# A nanobody against the sheet face of a THUMP domain-containing protein

The surface covered by this nanobody was built mostly from β-strands, with basic side chains lying close to a hydrophobic patch. It belongs to a THUMP domain-containing protein from Nitrososphaerota, and the sequence used may represent a single domain.

Target: MTGSGQQGSAISVKARAICGPTESEEKIRQAIVRALGLTREPSFTAHKLTGVFGEPITVLETELAGMDAEAALRRLEESLPSGYLEAGTESAGRVKTIHVRLNKQFALLGVIQPVSEDAIKIEIRIRKEY

Starting nanobody: QVQLQESGGGLVQAGGSLRLSCAASGTTTSDDYYGWYRQAPGKEREFVATILSDGRMYYADSVKGRFTISRDNAKNTVYLQMNSLKPEDTAVYYCAVNHNDILINPSDADYWGQGTQVTVSS

In silico complex, binder last:
Amino acid sequence: MTGSGQQGSAISVKARAICGPTESEEKIRQAIVRALGLTREPSFTAHKLTGVFGEPITVLETELAGMDAEAALRRLEESLPSGYLEAGTESAGRVKTIHVRLNKQFALLGVIQPVSEDAIKIEIRIRKEY
Amino acid sequence: QVQLQESGGGLVQAGGSLRLSCAASGTTTSDDYYGWYRQAPGKEREFVATILSDGRMYYADSVKGRFTISRDNAKNTVYLQMNSLKPEDTAVYYCAVNHNDILINPSDADYWGQGTQVTVSS
Repeated sequence: MTGSGQQGSAISVKARAICGPTESEEKIRQAIVRALGLTREPSFTAHKLTGVFGEPITVLETELAGMDAEAALRRLEESLPSGYLEAGTESAGRVKTIHVRLNKQFALLGVIQPVSEDAIKIEIRIRKEY
Repeated sequence: QVQLQESGGGLVQAGGSLRLSCAASGTTTSDDYYGWYRQAPGKEREFVATILSDGRMYYADSVKGRFTISRDNAKNTVYLQMNSLKPEDTAVYYCAVNHNDILINPSDADYWGQGTQVTVSS
């Protein structure tokens, strides 16, 4: 049984993290892979932005569906307190959206640790079981 | 119910300046992610600038050094200061908000303002 029990089935899991100019994109991708419990690297999109001083910033993004999304949801449910997941949840009709923010450095080490800033941001969309 | 109202657009000569405002209600500028986008006739809406909840600011390459995004949390308002305006900056400018993450693609916006027209004449 997962900690939240009542989550339903995942439609999608989207993860994003900002990779600053001094950070390794490869390490940030691996941090996301480990945070989501994936056994192989998914497809990533890299969004290029410019900071206040002209510095390049990359936002790395991946989106999972199907069995990969379900597995990522179960990993996060197993690793995070139900109170945290409930606090991060919003609902619209038969869809719930859970927002999770994880420490990038701890995720690279395989450790799931919530953080408020400079996070791996995970959006989980769930179809509710009626 | 989040509402965003842009103002400050108008007609300006090339090289001039304008300051756009986005007044927010039903949400706060200190807790959320805001961005400015623009849409020229016949083109898709494109990213201009974003300000994160922690205050970090990012820009499209085409506007860096000329435009500055900022906020005034006491007035619950986000601004776009536009300097050295060029005719190619002519567009309807939209304010957008996302409660959870940085604004990059138009699909990231949870809510949009109505838009304000900026026209830069040569």

Residues are numbered sequentially along each chain, without an antibody numbering scheme. All structures and binding changes here came from a prediction model's assessment of each variant's interface, not from measurement.

In the starting model, the nanobody's CDR3 lay across the basic region. Its D101 and D108 formed salt bridges with target R16, D101 also paired with target K121, and I104 rested against target H47 and V59. CDR2 and the nearby framework covered target L49 to V52 and I57. A script chose the mutations, and each variant was built on and compared with the current lead.

## Round 1: Y58H and D101R

Together, Y58H in CDR2 and D101R in CDR3 were predicted to be severely damaging. The variant could not be placed reliably on the target and was dropped. Binder Y58 had covered target L49, G51 and I57, a nonpolar surface less suited to a smaller, more polar histidine. Binder D101 had paired with target R16 and K121, so arginine would bring positive charge to an already positive site. Repulsion is a plausible explanation, although the two mutations were not separated.

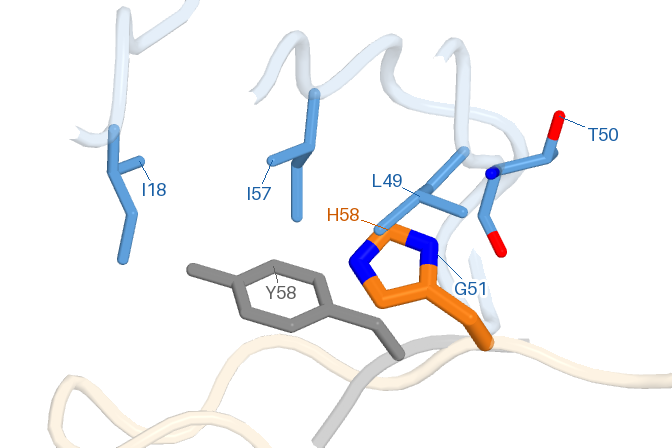
Y58H beside target I18, L49, T50, G51 and I57, with the old side chain in gray, the new one in orange and target residues in blue. Each close-up shows one of several predicted models, with close polar atoms joined by dashes; the text counts only contacts that most of the models share.

## Round 2: R56K

R56K in CDR2 improved predicted binding, and this variant became the current lead. The arginine had only grazed target I18 and D118, and the lysine made no consistent contact. The charge was conserved and no new interaction appeared, so the contacts did not explain the gain.

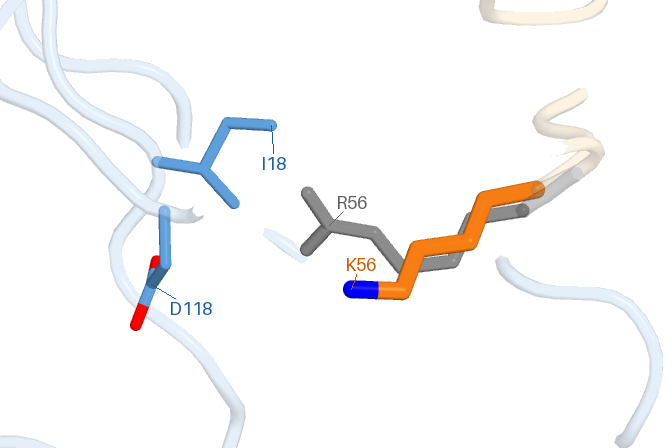
R56K with target I18 and D118.

## Round 3: S53P

With S53P, also in CDR2, the modelled interaction got stronger, and the mutation was kept. Neither serine nor proline made steady contact with the target, but binder Y59 now leaned against target V52. Proline restricts the backbone, so it may have favored a loop shape that brought this part of CDR2 closer.

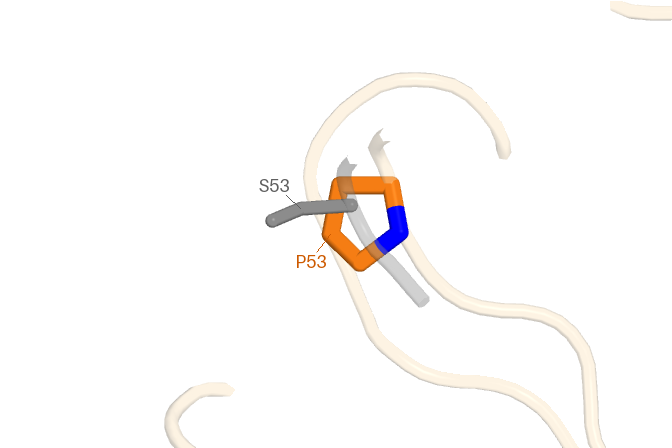
S53P, with no target residue close enough to be drawn.

## Round 4: T28I, N100H and N105S

The combination of T28I in CDR1 with N100H and N105S in CDR3 was predicted to stabilize the complex, and all three were carried forward. The clearest change was at binder position 100. Asparagine had rested against and hydrogen-bonded to target H99, while its backbone bonded to target R101. Histidine preserved those interactions and also reached target E90, both touching it and forming a hydrogen bond.

Binder position 28 stayed away from the target, and position 105 went from brushing target R16, H47 and E61 to brushing only R16. An imidazole spanning neighboring polar groups is an attractive explanation, but N100H was not tested alone.

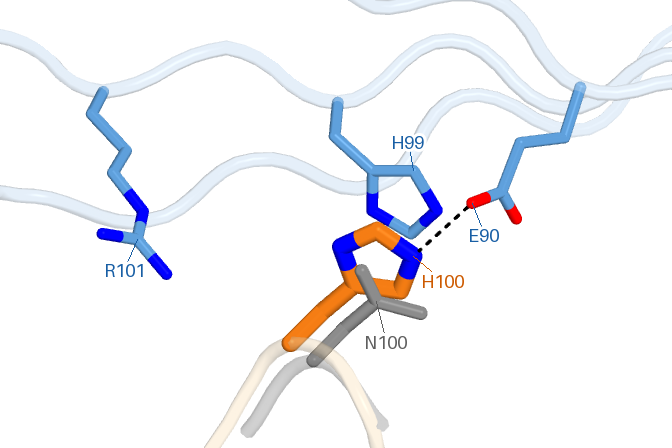
N100H with target E90, H99 and R101.

## Round 5: I104F and D108E

I104F and D108E, both in CDR3, had a strongly negative predicted effect. No dependable binding mode emerged, and the current lead stood. Binder I104 had fitted against target H47, L49 and V59, while D108 bridged to target K14 and R16. Both mutations preserved chemical character but added size. A phenyl ring may have crowded the patch, or the longer glutamate may have misplaced its carboxylate.

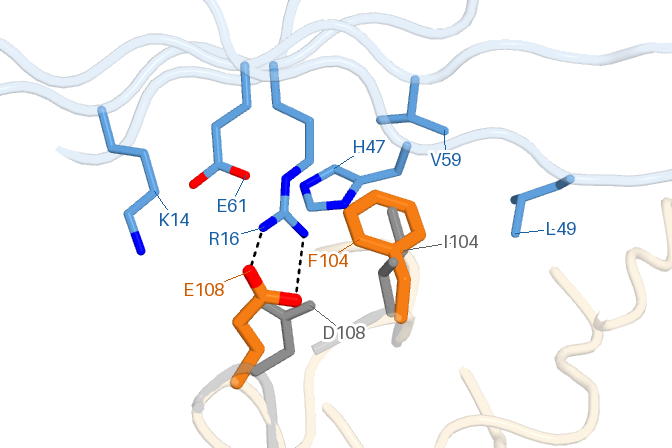
I104F and D108E with target K14, R16, H47, L49, V59 and E61.

## Round 6: M57Q

M57Q in CDR2 was predicted to be tolerated, leaving modelled binding essentially unchanged, and it was not adopted. Methionine had lain against target V52, whereas glutamine only skimmed target T50, G51 and V52. The salt bridge between binder D101 and target R16 also disappeared. Neither that bridge nor the methionine contact therefore seemed indispensable in this variant.

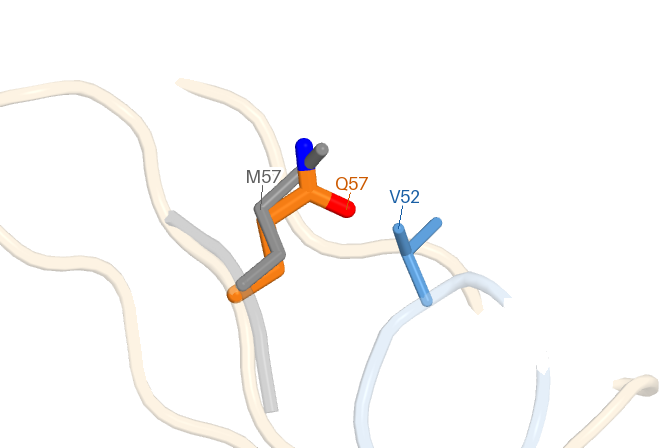
M57Q beside target V52.

## Round 7: Y33P

Y33P in CDR1 sharply reduced predicted binding. The model found no credible arrangement for the complex, and tyrosine was retained. Binder Y33 had hydrogen-bonded to target K121, an interaction that a proline side chain cannot supply. Proline also removes the aromatic ring and the backbone NH, so a distorted loop could have mattered as much as the missing bond.

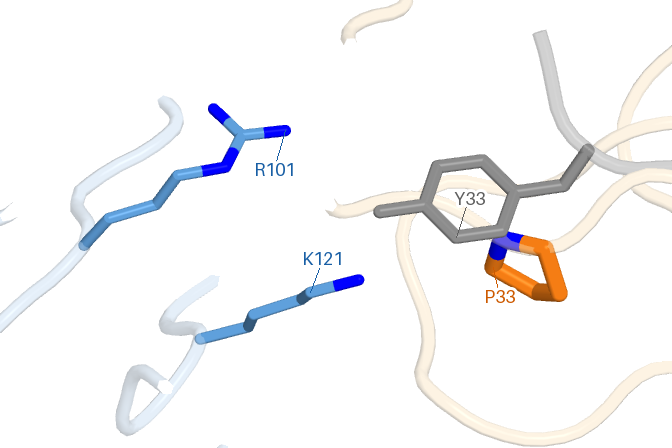
Y33P with target R101 and K121.

## Round 8: M57Y, I104S and D108Q

Combining M57Y in CDR2 with I104S and D108Q in CDR3 was predicted to destabilize the complex greatly. The variant had no reliable placement and was discarded. Tyrosine put a bulky ring where methionine had met target V52. Serine removed most of the nonpolar surface that had faced target H47, L49 and V59, and glutamine removed the charge that had paired with target K14 and R16. The CDR3 changes seem likelier causes, given the earlier tolerance at position 57, though accepting glutamine there does not imply accepting tyrosine.

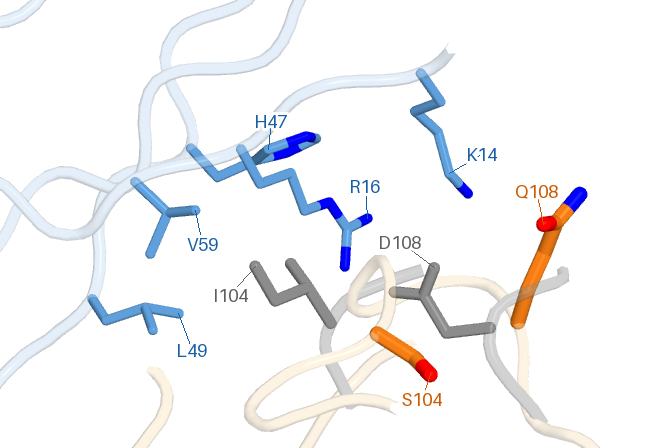
I104S and D108Q, laid onto the earlier design's pose, with target K14, R16, H47, L49 and V59.

## Round 9: D108N

D108N alone made the modelled interaction much weaker, so aspartate stayed. The salt bridges to target K14 and R16 gave way to a hydrogen bond with R16. Binder I102 also lost its backbone hydrogen bond to R16, and a new bond between binder D61 and target T50 did not compensate.

Asparagine is almost the same size as aspartate, which points to charge as the missing property. The D108Q variant fitted that reading. The D108E variant had kept the charge, so either reach also mattered or I104F accounted for that loss.

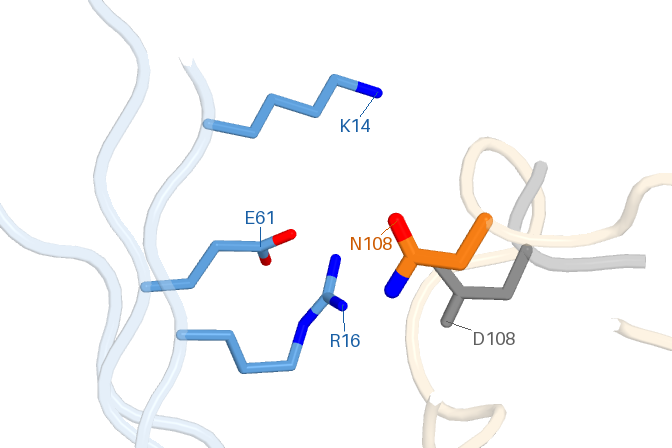
D108N with target K14, R16 and E61.

## Round 10: Y58F and L103P

Y58F in CDR2 with L103P in CDR3 was predicted to be advantageous, and the pair entered the current lead. Tyrosine had covered target L49, G51 and I57. Phenylalanine kept L49 and I57 but exchanged G51 for I18, placing a wholly nonpolar ring among aliphatic side chains.

Binder position 103 made no steady target contact before or after, although neighboring I104 lost its contact with target L49. Better hydrophobic matching at 58 or a stiffer CDR3 could each have contributed.

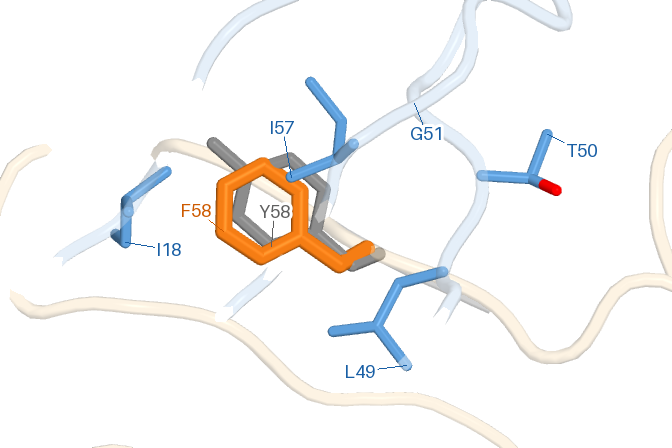
Y58F with target I18, L49, T50, G51 and I57.

## Round 11: D101S and I102L

The adjacent CDR3 mutations D101S and I102L greatly reduced predicted binding. The model could not settle on a convincing complex, and neither was kept. Serine could not replace the salt bridges from binder D101 to target R16 and K121. Binder I102 had touched target I18 and bonded through its backbone to R16. Leucine retains that backbone group, but its different branching might have shifted the loop. Lost charge is the simpler explanation, though it was not isolated.

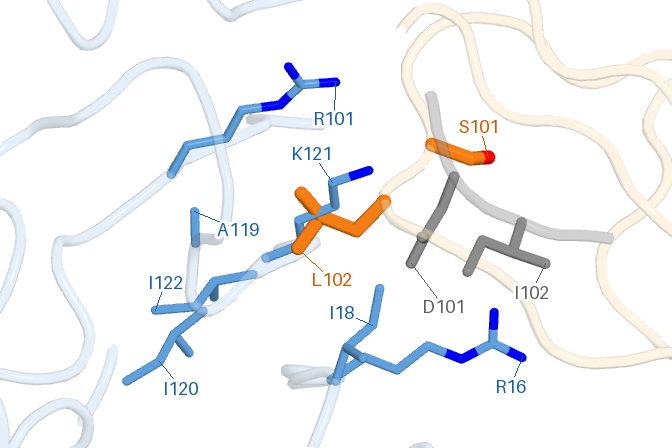
I102L and D101S, laid onto the earlier design's pose, with target R16, I18, R101, K121 and nearby residues.

## Round 12: H100E and D101S

For H100E with D101S in CDR3, the predicted effect was strongly negative. Placement on the target was again uncertain, and the current lead was unchanged. Binder H100 had hydrogen-bonded to target E90 and H99, with its backbone engaging target R101 and K121. Glutamate would put a negative charge near E90, while serine removed the carboxylate serving target R16 and K121. Moving the acid one position along the loop did not rescue D101S and may have added repulsion.

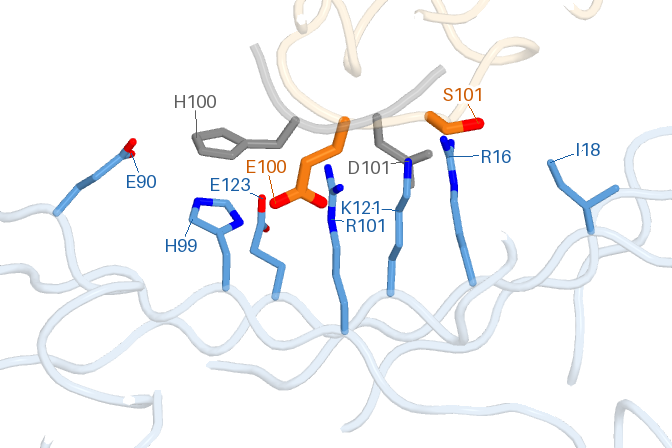
H100E and D101S, laid onto the earlier design's pose, with target R16, E90, H99, R101, K121 and nearby residues.

## Round 13: Y33D and D108W

Y33D in CDR1 and D108W in CDR3 were together predicted to be highly damaging. They yielded no trustworthy complex and were set aside. Binder Y33 had been hydrogen-bonding to target R101 and K121. Aspartate suits those residues in charge but may have been too short to reach them. Tryptophan replaced the acid facing target K14 and R16 with a large neutral ring. Since D108N alone had been so costly, this change might have sufficed.

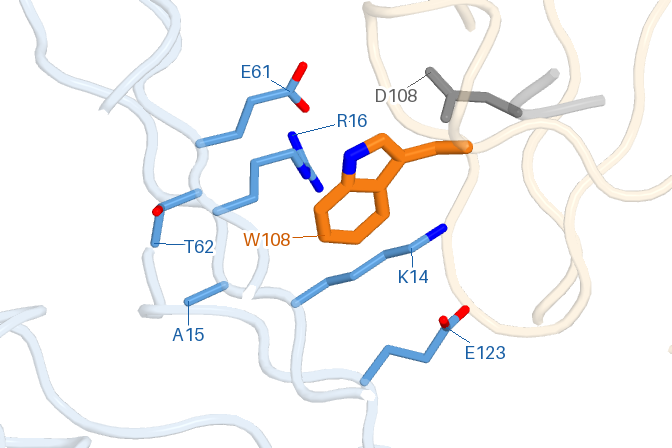
D108W with target K14, R16, E61 and nearby residues.

## Round 14: L52F and D101N

With L52F in CDR2 and D101N in CDR3, the modelled interaction became far weaker. No well-defined binding mode remained, and the pair was not retained. Binder L52 had made only glancing contact with target I18, and phenylalanine added bulk there. Asparagine preserved the shape of binder D101 but could not form its salt bridges to target R16 and K121. This round could not distinguish crowding from loss of charge.

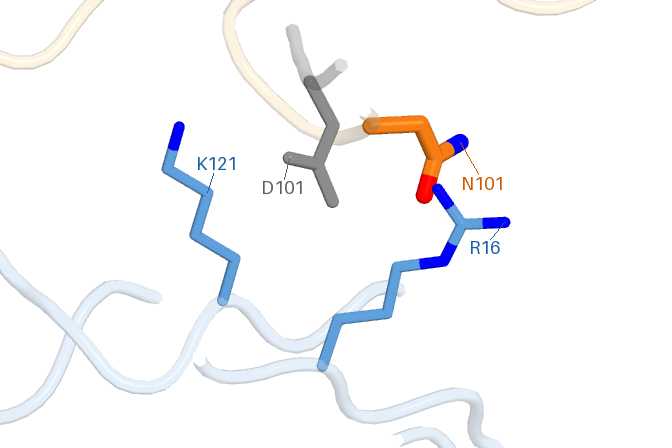
D101N with target R16 and K121.

## Round 15: L52F

L52F by itself was predicted to destabilize the complex substantially, and leucine was kept. The new ring pressed against target I18, but binder F58 lost I18 and instead touched target G51. Binder D61 gained a hydrogen bond to target T50, while binder D108 came close to the like-charged target E61.

The added bulk appears to have displaced a useful contact and shifted the interface. It also meant that the previous round's loss could not be assigned to D101N.

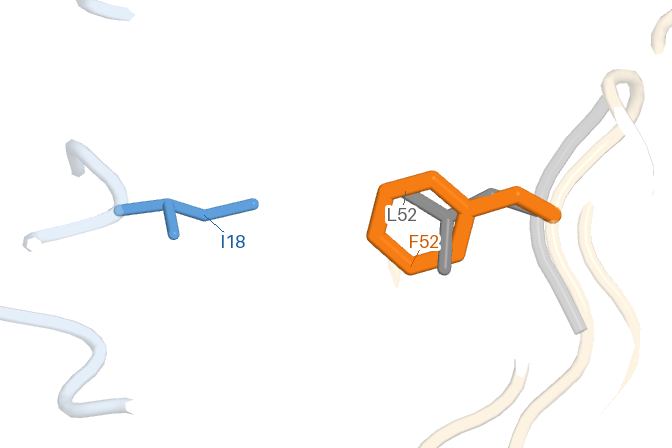
L52F beside target I18.

## The resulting design

The best design overall was the lead from round 10, carrying T28I, S53P, R56K, Y58F, N100H, L103P and N105S. Its predicted binding was far better than that of the starting nanobody, and its interface was modelled with confidence.

Final nanobody: QVQLQESGGGLVQAGGSLRLSCAASGTITSDDYYGWYRQAPGKEREFVATILPDGKMFYADSVKGRFTISRDNAKNTVYLQMNSLKPEDTAVYYCAVNHHDIPISPSDADYWGQGTQVTVSS

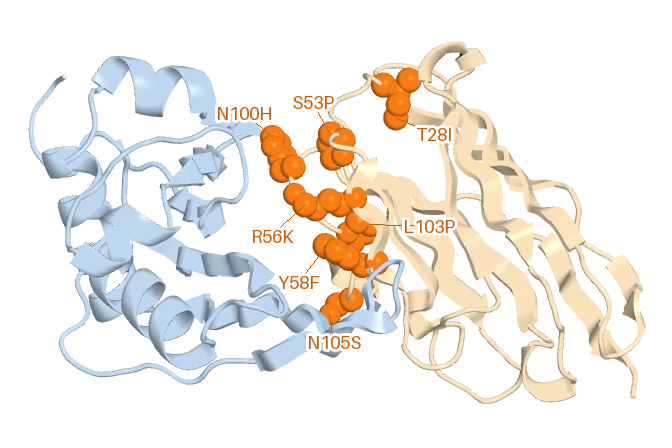
The whole final complex, with the target in pale blue, the nanobody in pale orange and side chains that differ from the start as orange spheres.

## What this target wants from a binder

The predictions favored short acidic side chains against the target's basic region. The evidence was cleanest for binder D108, facing target K14 and R16, where even asparagine was costly. Binder D101, facing target R16 and K121, also looked important, although it was only ever changed alongside another residue. Nearby, the favored designs kept Y33 for hydrogen bonds to target R101 and K121, and gained H100 beside target E90 and H99.

On the hydrophobic patch, the predictions favored nonpolar side chains of fitting size: binder F58 against target I18, L49 and I57, I102 against I18, and I104 against H47 and V59. These preferences all rested on combined mutations. The binder's F47 against target L49, K64 against T50 and the backbone bond from Y59 to T50 persisted but were not tested. Binder position 57 accepted glutamine, and prolines at the noncontacting positions 53 and 103 accompanied predicted gains.

The predictions argued against neutralizing the CDR3 acids, putting proline at binder position 33, or enlarging binder L52 to phenylalanine, where a closer contact with the target came at the expense of the surrounding fit.